Student: The target is the Hpt domain-containing protein from Flavobacterium sp.: MAINYNLAKVFALADGDTDFVLKIARIFVEDVPKDLKELEKAIKQKKYEEAFLFAHKIKPSLELFGMLITHDDIILIESWAQLKGKRKEIAATFDSIKIQIGKAIKEIKKDYSIQ

The starting antibody Fv, numbered sequentially along each chain, is: VH: QVQLLQGGAGLLKPSETLSLTCAVYGGYFRLYIWSWIRQPPGKGLEWIGEIRHNGRTNYNPSLESRISISVDTSKNQVFLRVRFVTAADTAVYFCSGRGILTPSYDALGIWGQGTMVTVSS VL: DIVMTQSPLSLPVTPGEPASISCRSSQSLVSSDGYSNLVWYLQKPGQAPHLLIYLASFRESGVPGRFSGSGSGTDFTLKISRVEVEDVGVYYCMQKGEGLFTFGQGTKLEIK

Structure prediction before any mutation:
Amino acid sequence: MAINYNLAKVFALADGDTDFVLKIARIFVEDVPKDLKELEKAIKQKKYEEAFLFAHKIKPSLELFGMLITHDDIILIESWAQLKGKRKEIAATFDSIKIQIGKAIKEIKKDYSIQ
Amino acid sequence: QVQLLQGGAGLLKPSETLSLTCAVYGGYFRLYIWSWIRQPPGKGLEWIGEIRHNGRTNYNPSLESRISISVDTSKNQVFLRVRFVTAADTAVYFCSGRGILTPSYDALGIWGQGTMVTVSS
Amino acid sequence: DIVMTQSPLSLPVTPGEPASISCRSSQSLVSSDGYSNLVWYLQKPGQAPHLLIYLASFRESGVPGRFSGSGSGTDFTLKISRVEVEDVGVYYCMQKGEGLFTFGQGTKLEIK
């Protein structure tokens, strides 16, 4: 049983199609880390529009994979970008997101045999 | 990439039922919310309604009494029916999709080629 | 319930010059996460509309950098920094709110 993600919503979309579940898992594993790298870069450079965009892009994937705490943290990143905050205000929140996504990716790769 | 190919009726008489089909090719039918939009000749765009892969619909209230949108998820097809057509229903009809996992998830990101429907007077 | 009003409705432009199109909503389009759900489309002659700008200011993939969107709340602008002949067509703004999509009337951009 996975601790760091929950596929109930993915299973509802799949309606018994197990190949679809694997495809969605691959999309998460491939796309979310790339978007997270871009988000990290945007935060460091105080590119607030880019930070909002990548946080906004990651958000539906976190909801779909049942990562509710991480989803709430990504909303804090969106708000920080909108308010044009200081990097030190959001650093701990971003580090938490990075850790939680990293844990979920490792579990998904193991559970679905993804390189 | 996801592609939309439209088919269905071109010429109708008043009071008939308009029936249109949108076939979805490529990827991930279940990751989109599908819409129908129409455009009378020389006029602007009017959203008709949308449907999710599970059959749940949301219609434009001004048209709701006459329209039905449905899906066949096993065939990746979306359908529009408009009952009791009049000359006012003459328009180009578009199907469109919005992806739920993109940052543009509230925008109509992919569009079919359009189907001209003429209702005789 | 939300009315989207575009200005101008017709916009003749010389190639190479800038263009600006206004869209005004009857109600604020600011969502719970603070951004405005305003979208711009271009419908080239004989084609379906295609997505240009979403969330008021973000370009869709493949859209040239000469297109930019701005605004928040009720007042929005699409700008083309240097109009090219392939930019002709009808520009529509659109909002999504309360489960309903509403388009502006369109702005026809033409070459003088």

Tutor: Every structure and binding change discussed here comes from a computer prediction of the interface, not from measurement.

Student: What does light F58G in CDR-L2 do?

Tutor: Predicted affinity falls sharply. Light F58 lies against E49, F52 and L53 on a target helix, and with glycine the complex can no longer be modelled reliably. The ring probably provides hydrophobic cover that a residue without a side chain cannot.

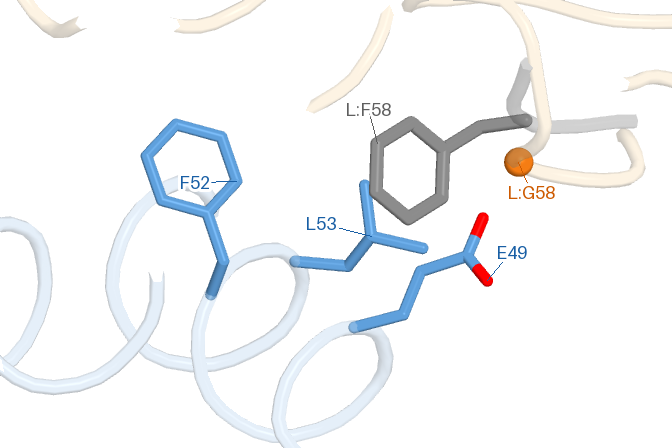
Light F58G beside target E49, F52 and L53, with the old side chain gray, the new one orange and target residues blue. The close-ups each come from a single predicted structure, whose polar contacts are dashed; some don't hold up in repeat predictions, and the text doesn't count them.

Student: What about light G34K in CDR-L1?

Tutor: This replacement is expected to enhance affinity, and the mutant becomes the running best. The glycine only grazes target Q82, whereas the lysine hydrogen-bonds to it through its backbone. Nearby, light D33 loses both a salt bridge with target K59 and an unfavorable approach to target E78. Since the new bond uses the backbone, the benefit may come from how the loop settles.

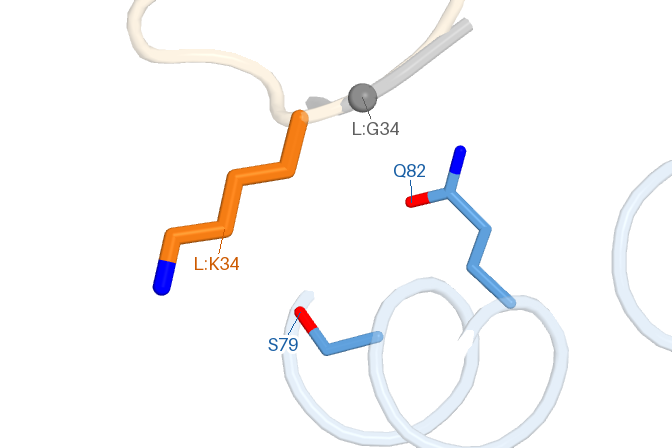
Light G34K with target S79 and Q82.

Student: How does heavy L101I in CDR-H3 fare?

Tutor: Predicted affinity drops steeply. The leucine nestles against target P60 and L64, while the isoleucine mutant has no dependable docked arrangement. Both are hydrophobic and equal in size, but isoleucine branches closer to the backbone, so shape seems to matter here.

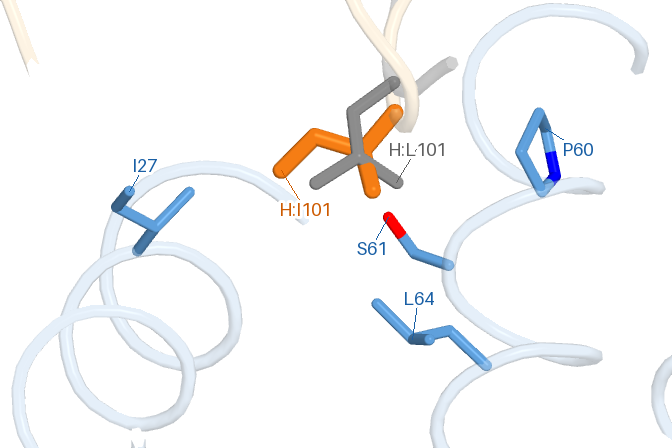
Heavy L101I with target I27, P60, S61 and L64.

Student: And heavy R30S in CDR-H1?

Tutor: It is predicted to diminish binding greatly. The arginine hydrogen-bonds to the backbone of target L13, touches L13, A14 and F20, and forms a salt bridge with D17. Serine keeps the hydrogen bond and the L13 and F20 contacts, but loses A14 and the salt bridge, suggesting that length and charge count. Farther away, light K34 loses its bond to target Q82, and light Y35 shifts from target H56 to Q82.

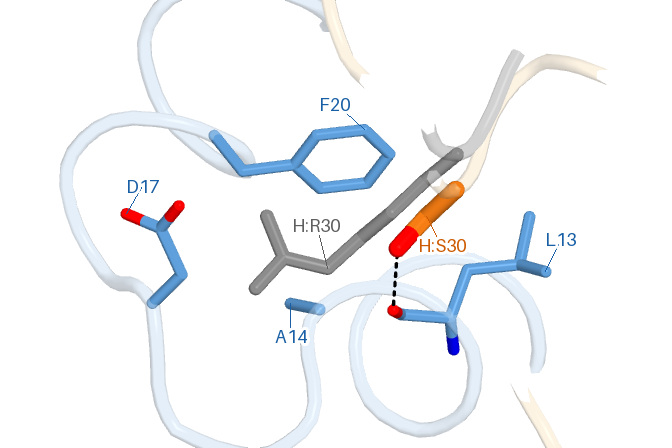
Heavy R30S with target L13, A14, D17 and F20.

Student: What happens with heavy Y28F, L101I and Y105S together?

Tutor: Predicted affinity decreases greatly. In the running best, heavy Y28 in CDR-H1 touches target F20 and K23, and heavy Y105 in CDR-H3 hydrogen-bonds to target H56 and rests against H56 and P60. The mutant's placement is too uncertain to give new contacts. L101I alone has a similar effect, so we learn little about the other two replacements.

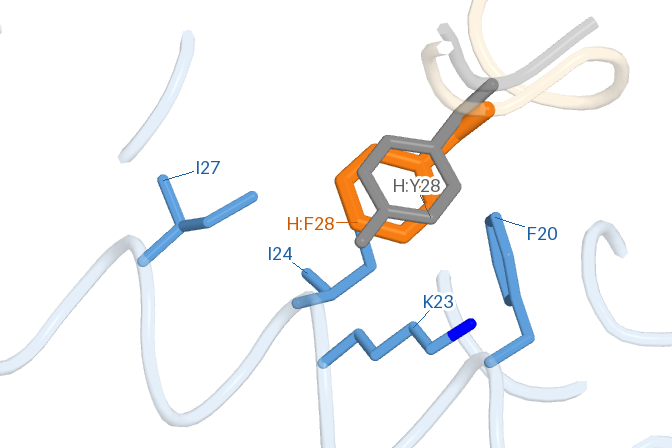
Heavy Y28F with target F20, K23, I24 and I27.

Student: What does heavy Y28T do by itself?

Tutor: Predicted affinity is essentially unchanged, so the tyrosine stays. Threonine still touches target F20 and now hydrogen-bonds to K23, while heavy R30 loses some contact with target L13. An aromatic ring appears unnecessary at heavy 28.

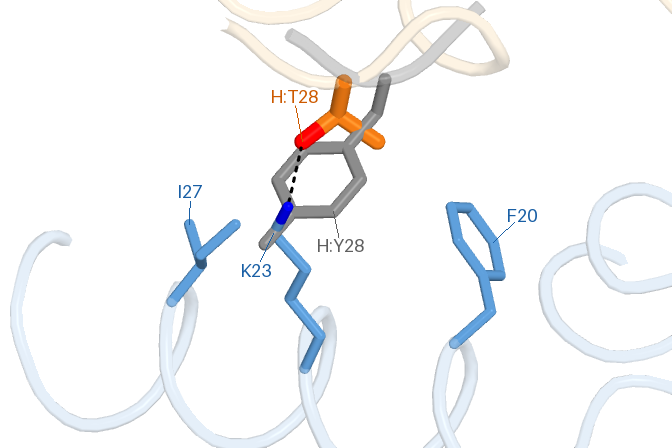
Heavy Y28T with target F20, K23 and I27.

Student: Suppose we combine heavy P103A and Y105S with light K34G.

Tutor: Predicted affinity holds about level, and the running best stands. In CDR-H3, alanine keeps the proline's contact with target K57 but loses L53, and serine has none of the tyrosine's lasting contacts. The restored light G34 retains the backbone bond to target Q82, so that bond does not require lysine, and light D33 regains its salt bridge with target K59. Gains and losses may offset each other.

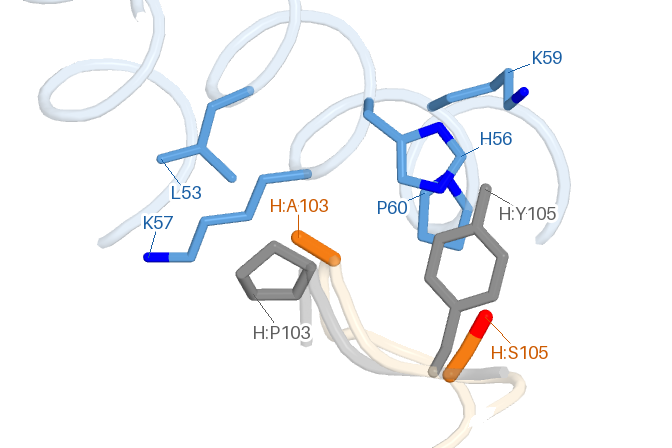
Heavy P103A and Y105S with target L53, H56, K57, K59 and P60.

Student: How about heavy R30V and H53M with light Y35N?

Tutor: This mutant is expected to reduce affinity. Valine touches target L13 and F20 but lacks the arginine's hydrogen bond and D17 salt bridge. Methionine in CDR-H2 contacts L13, as the histidine does. In CDR-L1, asparagine trades the tyrosine's contacts with target F52 and H56 for a hydrogen bond to Q82, and light K34 loses its own bond there. Losing the arginine is a plausible cause, given R30S, but the effects cannot be separated.

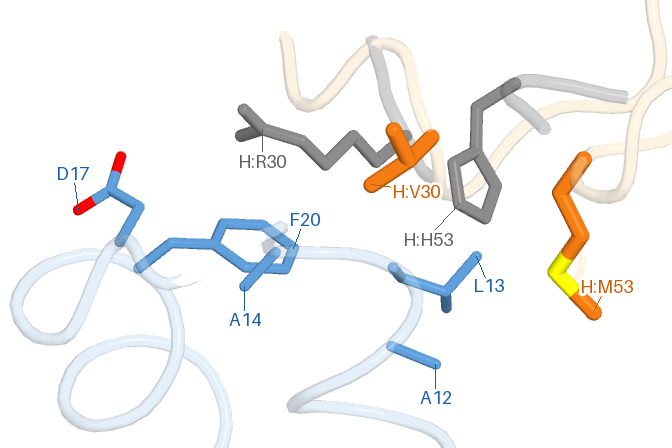
Heavy R30V and H53M with target A12, L13, A14, D17 and F20.

Student: What comes of heavy Y28L with light D33N and S57K?

Tutor: Predicted affinity rises, and all three carry forward into the running best. Light S57 in CDR-L2 hardly reaches target E49, whereas the longer, positive lysine lies along it and forms a salt bridge. Heavy L28 keeps the contact with target F20 but not K23, and neither residue at light 33 makes a stable contact. The salt bridge is an appealing explanation, though no mutant isolates it.

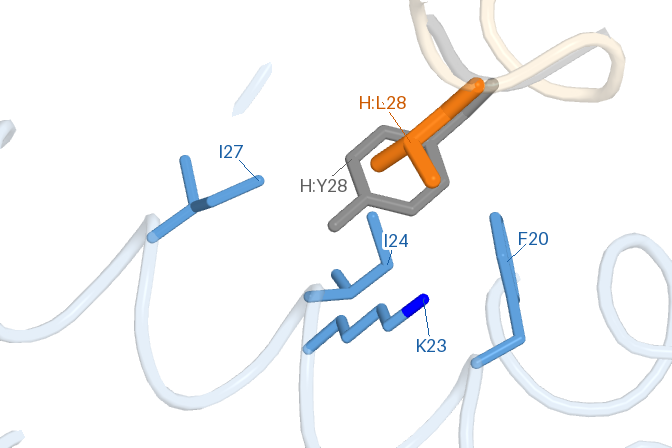
Heavy Y28L with target F20, K23, I24 and I27.

Student: And heavy Y105I with light S36K and K57R?

Tutor: Predicted affinity falls, so none is kept. Isoleucine loses the tyrosine's hydrogen bond to target H56 and its contacts with H56 and P60, and light L55 also loses touch with H56. Arginine preserves the E49 salt bridge without the lysine's close fit, while light 36 in CDR-L1 has no lasting contact before or after. A looser hold on H56 may contribute, although the earlier mutant with serine at heavy 105 loses that bond without a net cost.

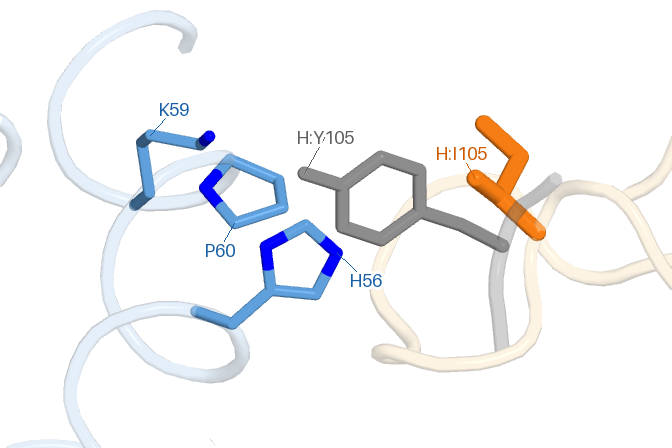
Heavy Y105I with target H56, K59 and P60.

Student: What about heavy R30Y with light N33I and Y35V?

Tutor: The combination is predicted to diminish binding. Heavy Y30 touches target F20 and K23 but gives up the arginine's D17 salt bridge and its bonds to the L13 and A14 backbone. Heavy L31 also slips off F20. Light Y35, which in the running best touches target F52, H56, E78 and Q82 and hydrogen-bonds to K59, becomes a valine reaching only F52. Light I33 adds merely glancing contacts. Lost polar interactions on either chain could be responsible.

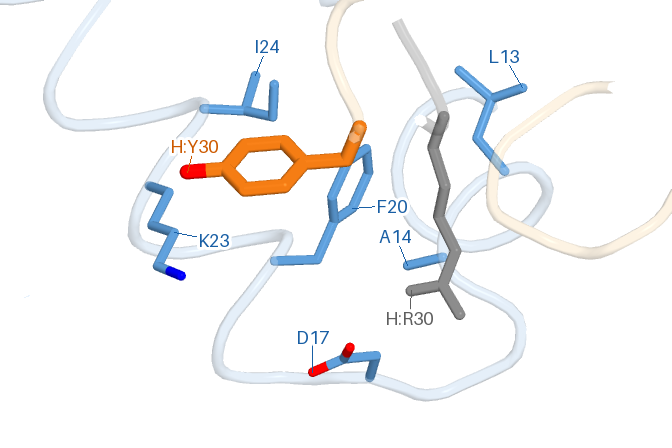
Heavy R30Y with target L13, A14, D17, F20, K23 and I24.

Student: What does heavy Y105D do?

Tutor: Predicted affinity increases, making this the running best. Aspartate gives up the ring's contacts with target H56 and P60 but keeps a hydrogen bond to H56. Two backbone hydrogen bonds also appear, from heavy P103 to H56 and from light N33 to target Q82. A compact carboxylate may suit this histidine, with target lysines nearby, and let the loops settle closer. The serine and isoleucine seen here make no such bond to H56.

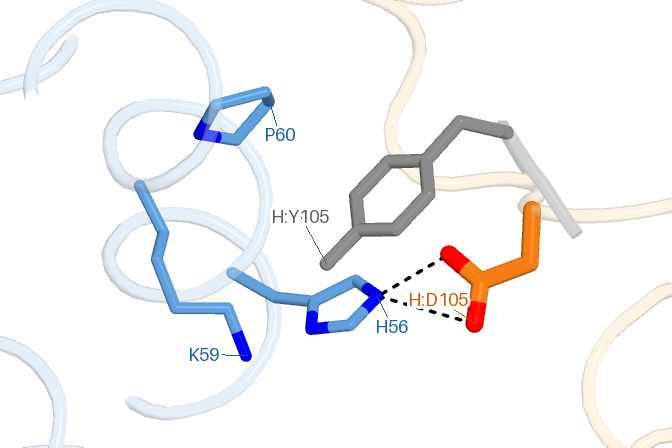
Heavy Y105D with target H56, K59 and P60.

Student: And light N33A?

Tutor: Predicted affinity barely moves, and the asparagine stays. Both residues bond to target Q82 through the backbone, which probably explains why the side chain matters little.

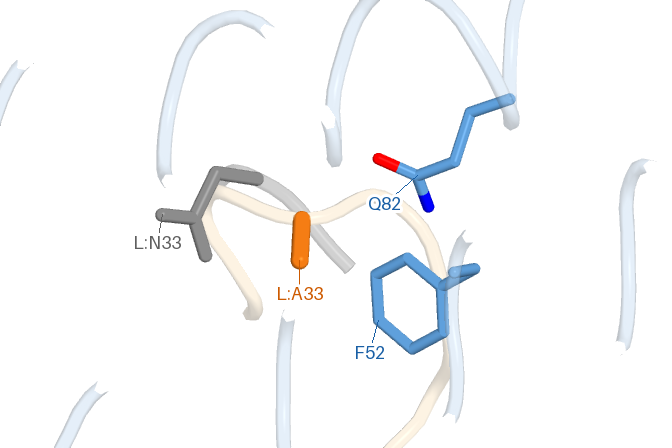
Light N33A with target F52 and Q82.

Student: How does heavy L31I in CDR-H1 compare?

Tutor: No real change in affinity is predicted, so leucine remains. Either residue sits against target F20 and I24. This hydrophobic spot apparently tolerates the altered branching that heavy 101 does not.

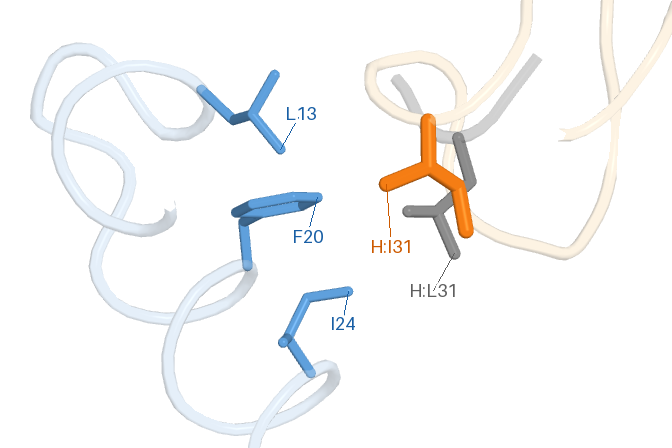
Heavy L31I with target L13, F20 and I24.

Student: Which design is best overall?

Tutor: The one carrying heavy Y28L and Y105D with light D33N, G34K and S57K. Its predicted affinity is far above the starting design's, and its interface is modelled with confidence. Its sequence is: VH: QVQLLQGGAGLLKPSETLSLTCAVYGGLFRLYIWSWIRQPPGKGLEWIGEIRHNGRTNYNPSLESRISISVDTSKNQVFLRVRFVTAADTAVYFCSGRGILTPSDDALGIWGQGTMVTVSS VL: DIVMTQSPLSLPVTPGEPASISCRSSQSLVSSNKYSNLVWYLQKPGQAPHLLIYLAKFRESGVPGRFSGSGSGTDFTLKISRVEVEDVGVYYCMQKGEGLFTFGQGTKLEIK

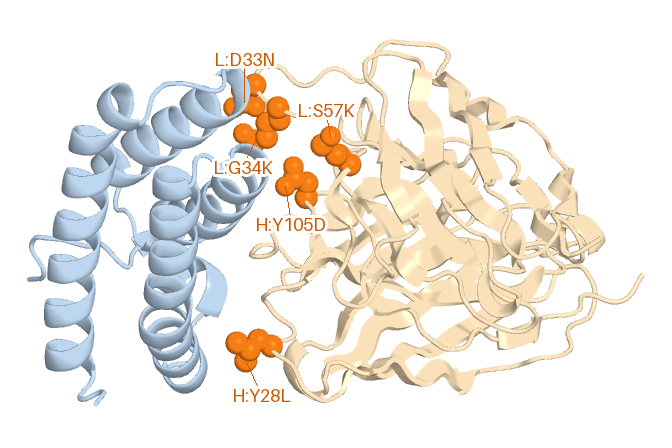
The whole final complex, with the target pale blue, the binder pale orange and side chains that differ from the start as orange spheres.

Student: So what does this target want from a binder?

Tutor: The predictions favor three anchors: an aromatic ring at light 58 over target F52 and L53, leucine at heavy 101 against P60 and L64, and arginine at heavy 30 reaching D17 and the backbone around L13.

Around these, they favor aspartate at heavy 105 for target H56 and lysine at light 34, which in the final model pairs with target E78 despite lying near K59. Lysine at light 57 opposite target E49 and tyrosine at light 35 against F52 also look useful, though the evidence comes only from combined replacements. Heavy 28 and light 33 are more forgiving, and heavy 31 accepts leucine or isoleucine.

They argue against stripping the ring from light 58, putting isoleucine at heavy 101, or trading the arginine at heavy 30 for an uncharged residue.